Mutating a nanobody against a Kocuria DUF3263 domain-containing protein

Target, the DUF3263 domain-containing protein from Kocuria (possibly just one domain of it): MPEEAVPGQDVPGQDVPGQDVPGEEPPAGGLDETDRRILAIENMQWKYQGAKEMEIRRRLGLSPTRYYQRLNVLIDTRAALEHDPMLVDRLRRQRGDLT

Starting nanobody, numbered sequentially along the chain: QVQLVESGGGLVQAGGSLRLSCAVSGRIFSNDFLGWFRQAPGKEREFVATIVWNVDFDLYADSVKGRFTISRDTAKNMVFLQMNSLKIEDTALYYCAVARPPHGINPGDPSDYDYWGQGTQVTVSS

Backbone model:
């Protein structure tokens, strides 16, 4: 598999409406597909952290550092909370936000 | 509550293909895992594949990787299993099932799945 794949989302950050492609399905409360995949990965039990990190790299193209940085931002969003409230609550507690 | 009805099983020669369908009724959440399991006579139920309902994320048993494809159509409340390059050892009763977090899911563990269909028989002949 070539390693040169470039995401097609490098469009400049103008404040124009970003709905140029007719949606095959509506946005899930503002979560993109990568964020939904992150939450799915977090809903799984992983026997080994190395296996989790391998699947993260293979499926998402993210290093573990970038994955957890993105996860940390994601679980603070209302969209993630609406998508999976029990998971988000658990992840926030593990981070130390809720006691 | 969720109800699942499998269909599309049958008799097929080795090397052939078959497509299973699972009609889902009732409430399905975006983060639910919908899986296919199979059980051959005298054996325990084994994991085949799973997909998250409203996420493009799937997993496969090693024995079926590259040959089977799980998919779903959320508008029609359907889950599918496309089975290619079938082998005699794929002969089994195939079940559709749903696992619902609140806790971490082991997608390969039947005890983590709360709802099950009745199964559809797949028989692969030489």
């Amino acid at each position: 598999m070539p390693e040169e794949a470039v995401p097609g989302q490098d469009v400049p950050g103008q404040d124009v409406p970003g709905q140029d492609v007719p949606g095959e399905e509506p946005p899930a409360g503002g979560l993109d597909e990568t964020d939904r995949r992150i939450l799915a990965i977090e809903n799984m039990q992983w026997k080994y952290q190395g296996a989790k990190e391998m699947e993260i790299r293979r499926r998402l193209g993210l290093s573990p550092t970038r994955y957890y940085q993105r996860l940390n931002v994601l679980i603070d969003t209302r969209a993630a909370l609406e998508h999976d409230p029990m998971l988000v609550d658990r992840l926030r507690r593990q981070r130390g936000d809720l006691t | 509550q969720v109800q699942l009805v499998e269909s599309g099983g049958g008799l097929v020669q080795a090397g052939g293909s078959l497509r299973l369908s699972c009609a889902v009724s009732g409430r399905i959440f975006s983060n639910d895992f919908l899986g296919w399991f199979r059980q051959a006579p005298g054996k325990e139920r084994e994991f085949v594949a799973t997909i998250v309902w409203n996420v493009d994320f799937d997993l496969y048993a090693d024995s079926v990787k590259g040959r089977f494809t799980i998919s779903r159509d959320t508008a029609k409340n359907m889950v599918f299993l496309q089975m290619n390059s079938l082998k005699i050892e794929d002969t089994a009763l195939y079940y559709c099932a749903v696992a619902r977090p609140p806790h971490g899911i082991n997608p390969g563990d039947p005890s983590d799945y709360d709802y099950w269909g009745q199964g559809t028989q797949v028989t692969v002949s030489s």

All structures and outcomes here are computed, not measured, and come from assessing the interfaces of predicted complexes.

Step 1. Q: The binder's Ile105, in CDR3, forms backbone-to-backbone hydrogen bonds with target Asn43 and Gln45. Hypothetically, would p.Ile105Thr make predicted binding worse or better? A: Worse. The variant finds no reliable pose, and the starting design remains the running best. Threonine has the same backbone groups, so the larger, nonpolar isoleucine side chain may help hold the loop where those bonds can form.

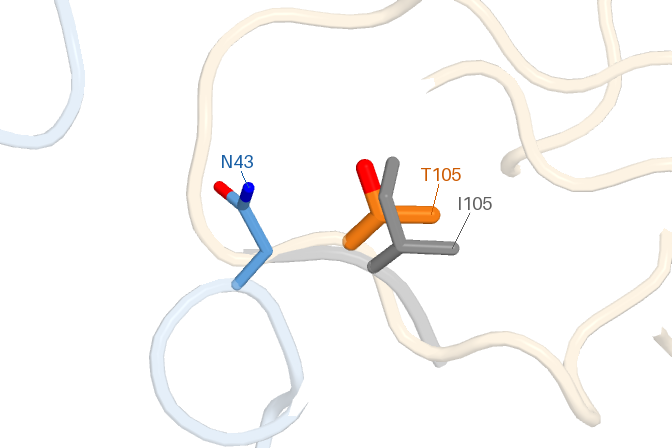
Close-up of p.Ile105Thr beside target Asn43, with the old side chain gray, the new one orange and target residues blue. The close-ups each come from a single predicted structure, whose polar contacts are dashed; the description keeps to bonds found in a majority of the models.

Step 2. Q: Phe33, in CDR1, rests against target Met44. After p.Phe33Gln, is the binder predicted to bind more or less avidly? A: Far less avidly, it seems. Its placement becomes uncertain, and the mutation is dropped. Methionine pairs well with an aromatic ring, and a flexible, polar amide is probably a poor substitute.

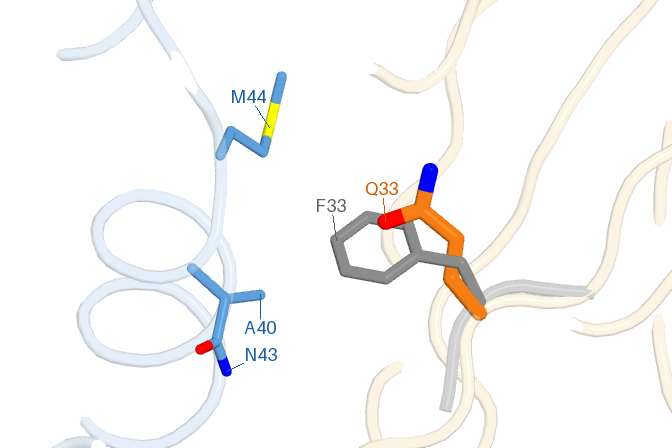
The p.Phe33Gln variant laid onto the earlier pose, with target Ala40, Asn43 and Met44.

Step 3. Q: Both Phe33 and CDR2's Leu59 contact target Met44. Could you tell me whether p.Phe33Asp/p.Leu59Arg improves predicted affinity? A: No, it drops sharply, and the pair is discarded. No dependable pose emerges. Surrounding a nonpolar methionine with charges is likely costly, though the two mutations' shares cannot be separated.

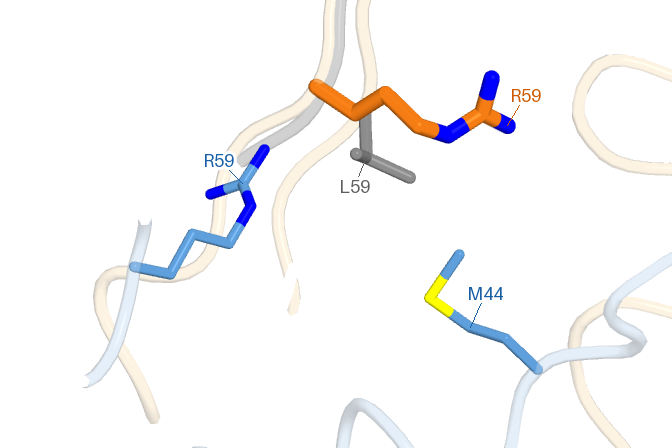
The p.Leu59Arg mutation near target Met44 and Arg59, with the variant laid onto the earlier pose.

Step 4. Q: Asn106, in CDR3, only grazes target Gln45. Does the p.Asn106Gln variant retain, exceed or fall short of the running best's predicted binding? A: It falls short and is set aside. The model cannot place it with confidence. So faint a contact hardly explains this, but the short asparagine may help shape the loop between Ile105 and Pro107, which both engage the target.

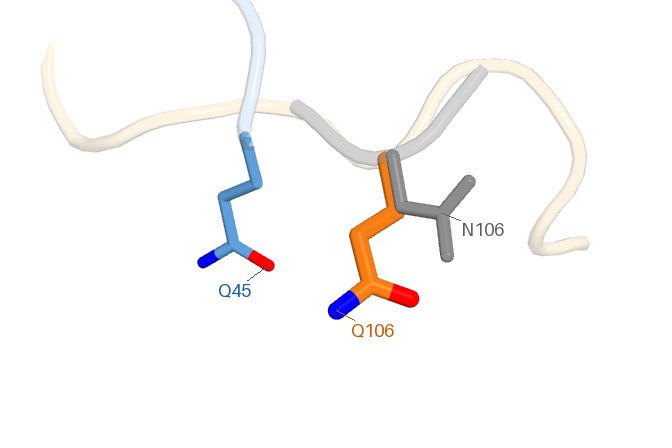
The p.Asn106Gln variant laid onto the earlier pose, beside target Gln45.

Step 5. Q: CDR2's Asp56 hydrogen-bonds through its backbone to target Glu33 and Arg37, forms a salt bridge with Arg37, and sits against the like-charged Glu33. CDR3's Pro102 touches target Met86. Would p.Asp56Asn/p.Pro102His be better or worse in the model? A: Worse, so neither is kept. The pose is unresolved. Losing the salt bridge may outweigh any relief from charge repulsion, but the histidine could equally be responsible.

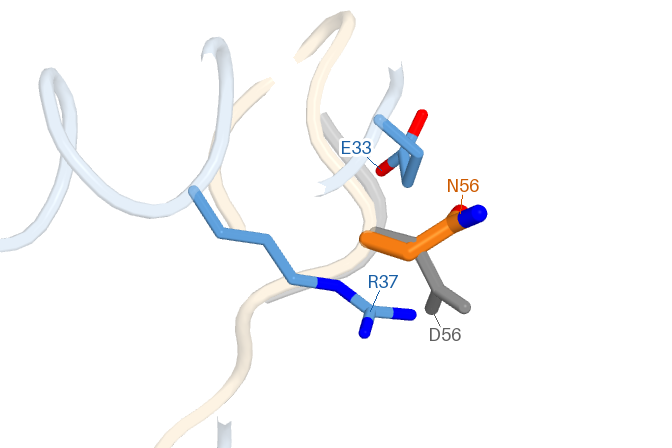
The p.Asp56Asn mutation with target Glu33 and Arg37, the variant laid onto the earlier pose.

Step 6. Q: Asn31, in CDR1, lies against target Asp84 and hydrogen-bonds to it. After p.Asn31His, should we expect the binder to bind more or less avidly? A: More avidly, by prediction, and this becomes the running best. His31 still lies against Asp84, but its hydrogen bond goes to the backbone of target His83. The ring plausibly offers a broader surface while reaching a well-placed polar partner.

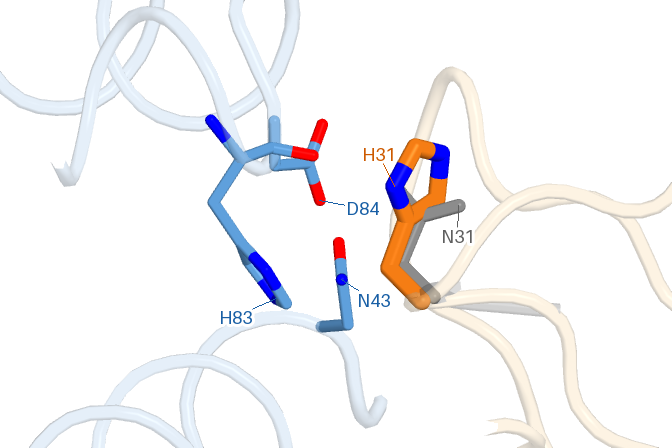
Close-up of p.Asn31His with target Asn43, His83 and Asp84.

Step 7. Q: Pro102 touches target Met86, while Asp112, also in CDR3, has no lasting contact. Can you say whether p.Pro102Tyr/p.Asp112Ser improves computed affinity? A: Yes, it improves, and both mutations join His31 in the running best. Tyr102 meets Met86, Ser112 makes no consistent contact, and the binder shifts, losing a contact that Phe33 had with target Asn43. An aromatic ring suits methionine, and shedding a negative charge may suit this acidic target, but neither mutation can be credited alone.

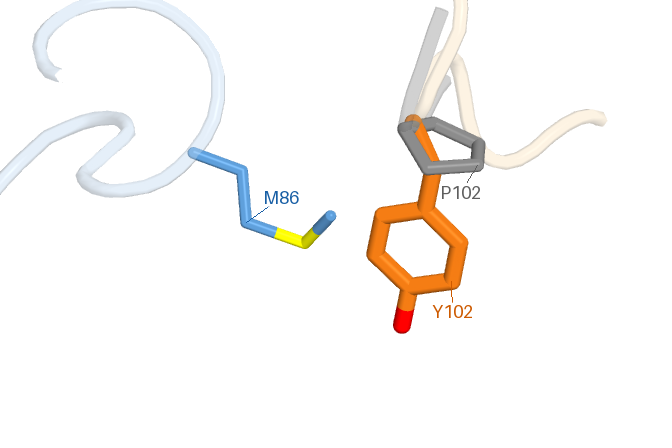
The p.Pro102Tyr mutation beside target Met86, with the old binder laid onto the new pose.

Step 8. Q: Val55, in CDR2, nestles against Arg36 and Arg37 on a target helix. Determine whether p.Val55Leu is predicted to retain, exceed or fall short of the running best's binding. A: It falls far short, and valine stays. The variant has no trustworthy pose. Leucine is also nonpolar, so size and shape are the likelier problem: there may be room only for a compact side chain.

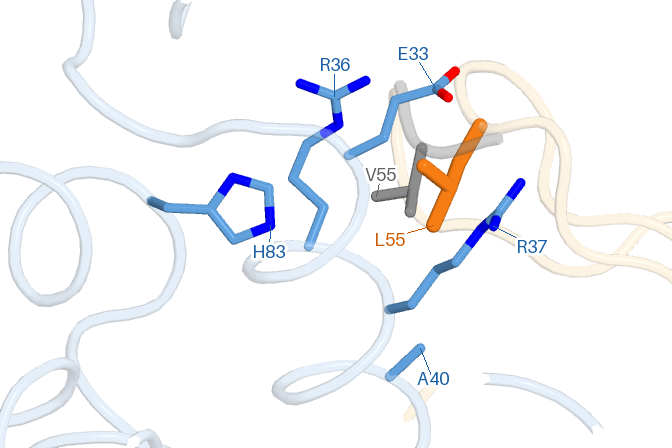
Close-up of p.Val55Leu among target Glu33, Arg36, Arg37, Ala40 and His83.

Step 9. Q: Gly108, in CDR3, has no persistent contact with the target. Would p.Gly108Arg make modelled binding worse or better? A: Much worse, and it is rejected. Arg108 finds no steady partner either, and the binder moves, gaining a salt bridge from its Asp58 to target Arg59. The contacts do not explain the loss; perhaps the loop needs glycine's backbone freedom.

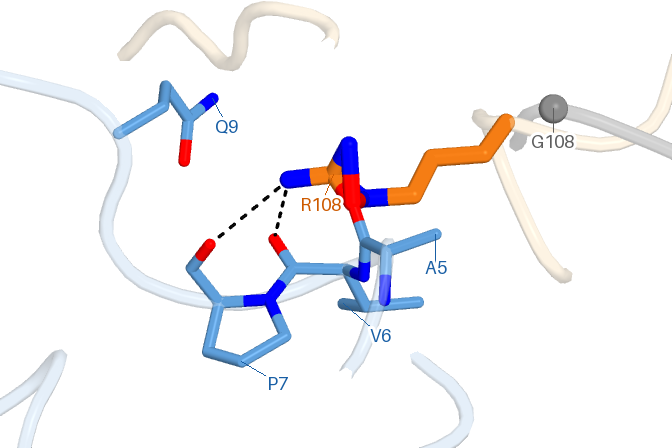
Close-up of p.Gly108Arg with target Ala5, Val6, Pro7 and Gln9.

Step 10. Q: The backbone of CDR2's Asn54 hydrogen-bonds to target Arg36. With p.Asn54Tyr, is predicted binding more or less avid? A: Less avid, so asparagine remains. The pose changes, and Tyr54 trades that bond for contact with target Glu25 and Pro26. These lie in a proline- and glycine-rich stretch that is probably flexible and a poorer anchor than the helix.

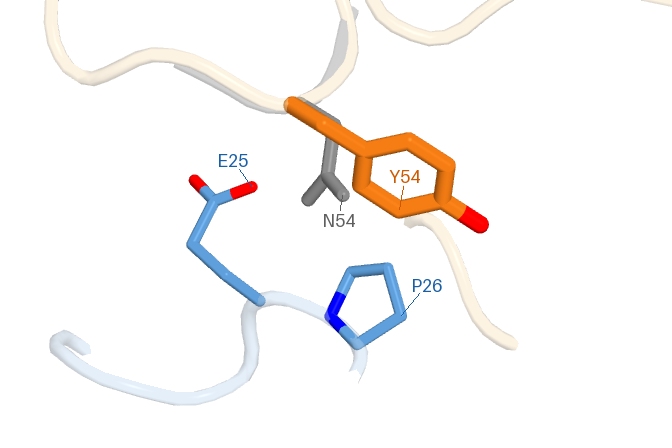
The p.Asn54Tyr mutation with target Glu25 and Pro26, the old binder laid onto the new pose.

Step 11. Q: Consider Val55 again, against target Arg36 and Arg37. Please tell me whether p.Val55Lys improves expected affinity. A: No, the prediction drops steeply, and lysine is not adopted. No convincing pose is found. A positive charge beside two arginines is unpromising, but since neutral leucine also fares badly, the extra length may be trouble enough.

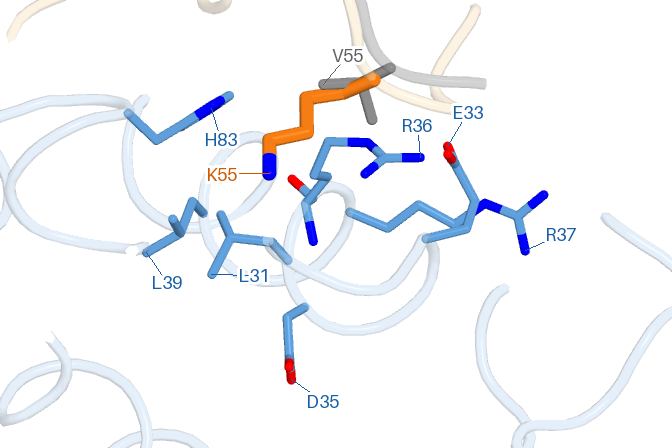
The p.Val55Lys variant laid onto the earlier pose, with target residues including Glu33, Arg36 and Arg37.

Step 12. Q: CDR2's Phe57 lies across target Ala40, Ile41, Met44 and Arg59, and Tyr102 contacts target Met86. Does p.Phe57Leu/p.Tyr102Asn retain, exceed or fall short of the running best's computed binding? A: It roughly retains it, and the running best is unchanged. In a shifted pose, Leu57 merely brushes target Arg37, Ala40, Ile41 and Arg59, while Asn102 still contacts Met86. Neither ring appears indispensable, although one mutation could be offsetting the other.

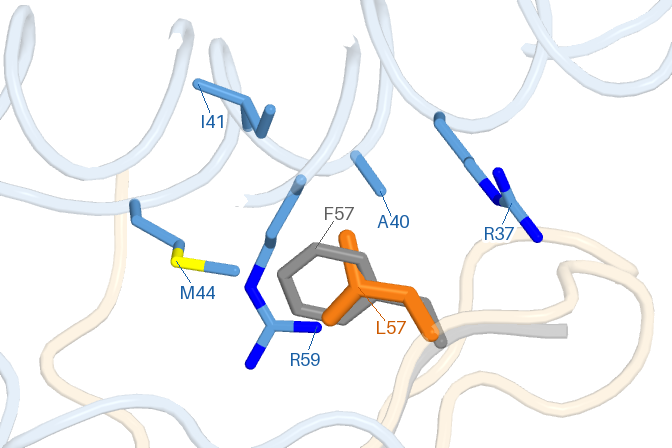
Close-up of p.Phe57Leu with target Arg37, Ala40, Ile41, Met44 and Arg59.

Step 13. Q: Phe33 still rests on target Met44. Hypothetically, is p.Phe33Leu worse or better for predicted binding? A: Far worse, and phenylalanine stays. The binder repositions, and Leu33 scarcely reaches Met44. Taken with the glutamine result, this suggests that being nonpolar is not enough, and that the ring's size and flat face matter.

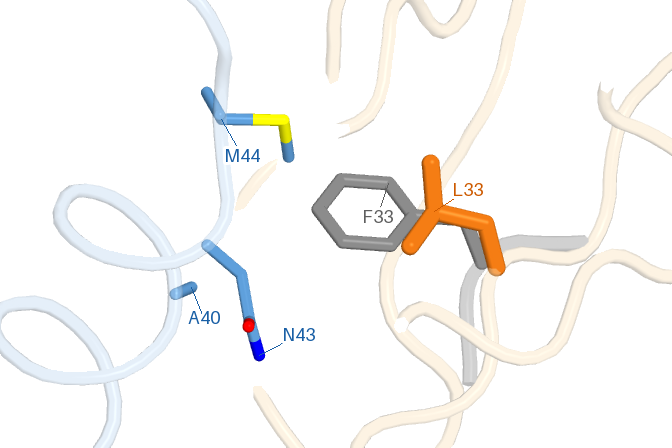
Close-up of p.Phe33Leu with target Ala40, Asn43 and Met44.

Step 14. Q: Phe29, in CDR1, makes no sustained contact with the target. After p.Phe29Ala, does the modelled binder bind more or less avidly? A: More avidly, it seems, and Ala29 is carried into the running best. The pose shifts, but alanine makes no sustained contact either, so direct contacts cannot account for the gain. Removing bulk may let CDR1 present His31 and Phe33 more favorably.

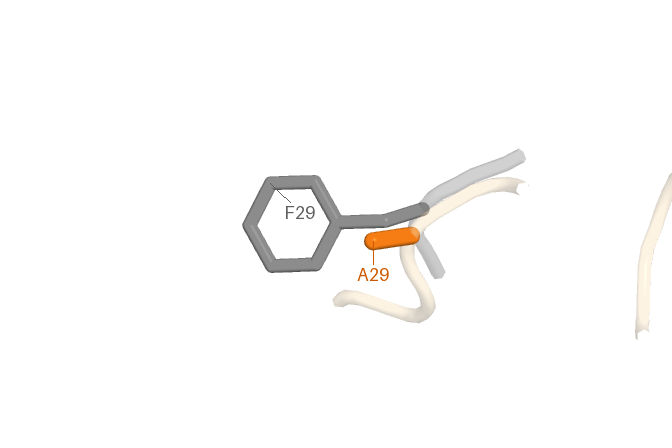
Close-up of p.Phe29Ala, with no target residue near enough to be drawn.

Step 15. Q: Asn106 has only its glancing contact with target Gln45. I'd be obliged to hear whether p.Asn106Lys improves predicted affinity. A: No, it drops a long way, and asparagine is kept. The binder's position is left in doubt. Both longer side chains tried here, one neutral and one charged, lose ground, which suggests a role for asparagine in the loop's shape.

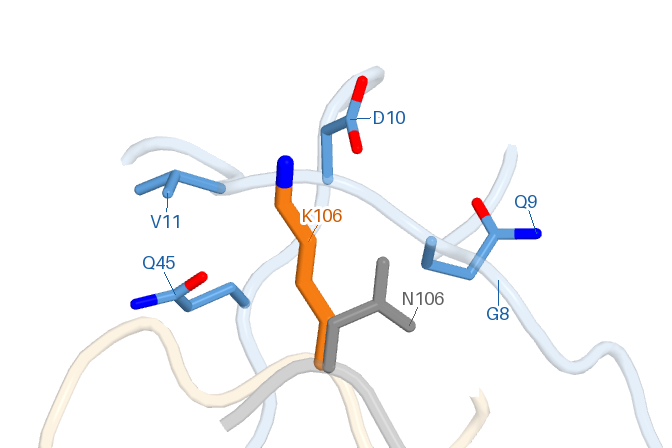
The p.Asn106Lys variant laid onto the earlier pose, with target Gly8 through Val11 and Gln45.

Step 16. Q: In CDR2, Val52 lightly touches target Ala40, and Leu59 leans on target Met44. Does p.Val52Leu/p.Leu59Trp retain, exceed or fall short of the running best's predicted binding? A: It falls short, and both are left behind. Leu52 presses on Ala40, while Trp59 keeps Met44 and hydrogen-bonds to target Glu55. As the binder shifts, its Val55 gains contact with target Glu33, its Phe57 with target Arg37, and its Asp58 forms a salt bridge with target Arg59. However, Asp56 loses its contacts with Glu33, both the backbone hydrogen bond and the like-charge encounter. The combined bulk may unseat CDR2, so added contacts need not mean a better fit.

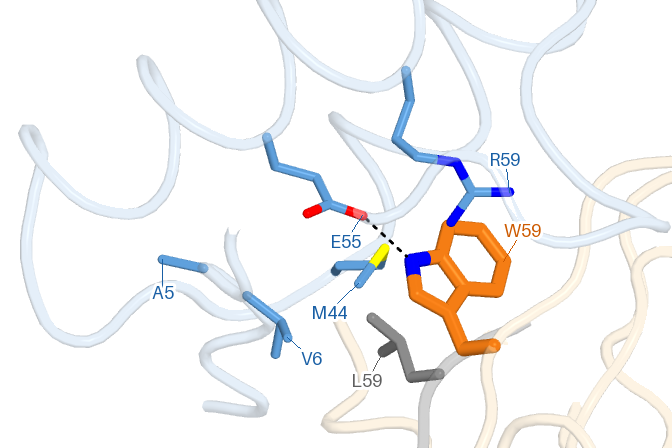
Close-up of p.Leu59Trp with target Ala5, Val6, Met44, Glu55 and Arg59.

Step 17. Q: Ser30, in CDR1, just skims target His83. Would p.Ser30Arg leave predicted binding worse or better? A: Far worse, so serine remains. Arg30 settles against His83, and the pose moves. That added contact does not explain the loss, though the long side chain might disturb neighboring His31.

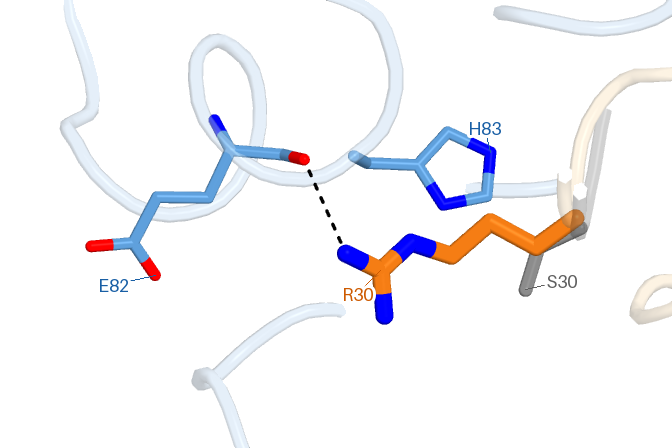
Close-up of p.Ser30Arg with target Glu82 and His83.

The best design overall comes from step 14 and carries p.Phe29Ala/p.Asn31His/p.Pro102Tyr/p.Asp112Ser. It is predicted to bind far better than the start, with a confidently modelled interface.

Final nanobody: QVQLVESGGGLVQAGGSLRLSCAVSGRIASHDFLGWFRQAPGKEREFVATIVWNVDFDLYADSVKGRFTISRDTAKNMVFLQMNSLKIEDTALYYCAVARPYHGINPGDPSSYDYWGQGTQVTVSS

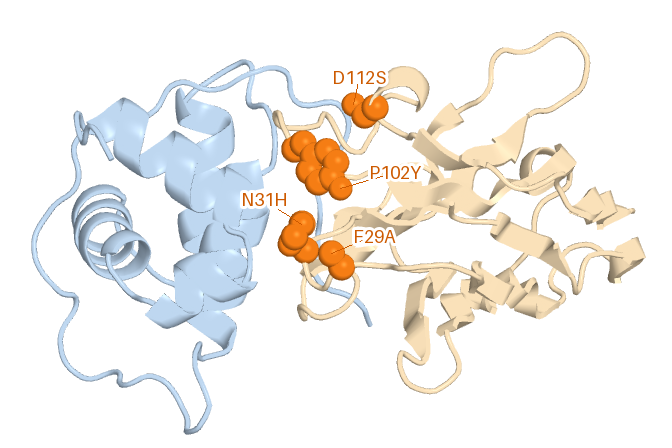
The whole final complex, with the target pale blue, the binder pale orange and the side chains that differ from the start as orange spheres.

What does this target want from a binder? The predictions favor nonpolar cover for target Met44, supplied by the binder's Phe33, Phe57, Leu59 and Pro107. The aromatic ring at 33 looks especially important, whereas leucine at 57 is tolerated, at least alongside Asn102.

Against the target helix bearing Glu33, Arg36 and Arg37, they favor a compact valine at binder position 55, with Asp56 making backbone hydrogen bonds; its starting salt bridge is absent from the final model. Backbone bonds also link binder Asp58 to target Arg59, binder Gly104 to target Gln45, and binder Ile105 to target Asn43 and Gln45, while binder Pro101 rests on Asn43. Isoleucine at 105, asparagine at 106 and glycine at 108 are preferred to the replacements tried, probably for the shape they give CDR3.

Toward target His83 and Asp84, the predictions favor histidine at binder position 31, with a small alanine at 29 away from the interface. Tyr102 against target Met86 is supported only together with Ser112. They disfavor polar or charged replacements around Met44, longer side chains at 55 or 106, tyrosine at 54, enlarging 52 and 59 together, and arginine at 30 or 108.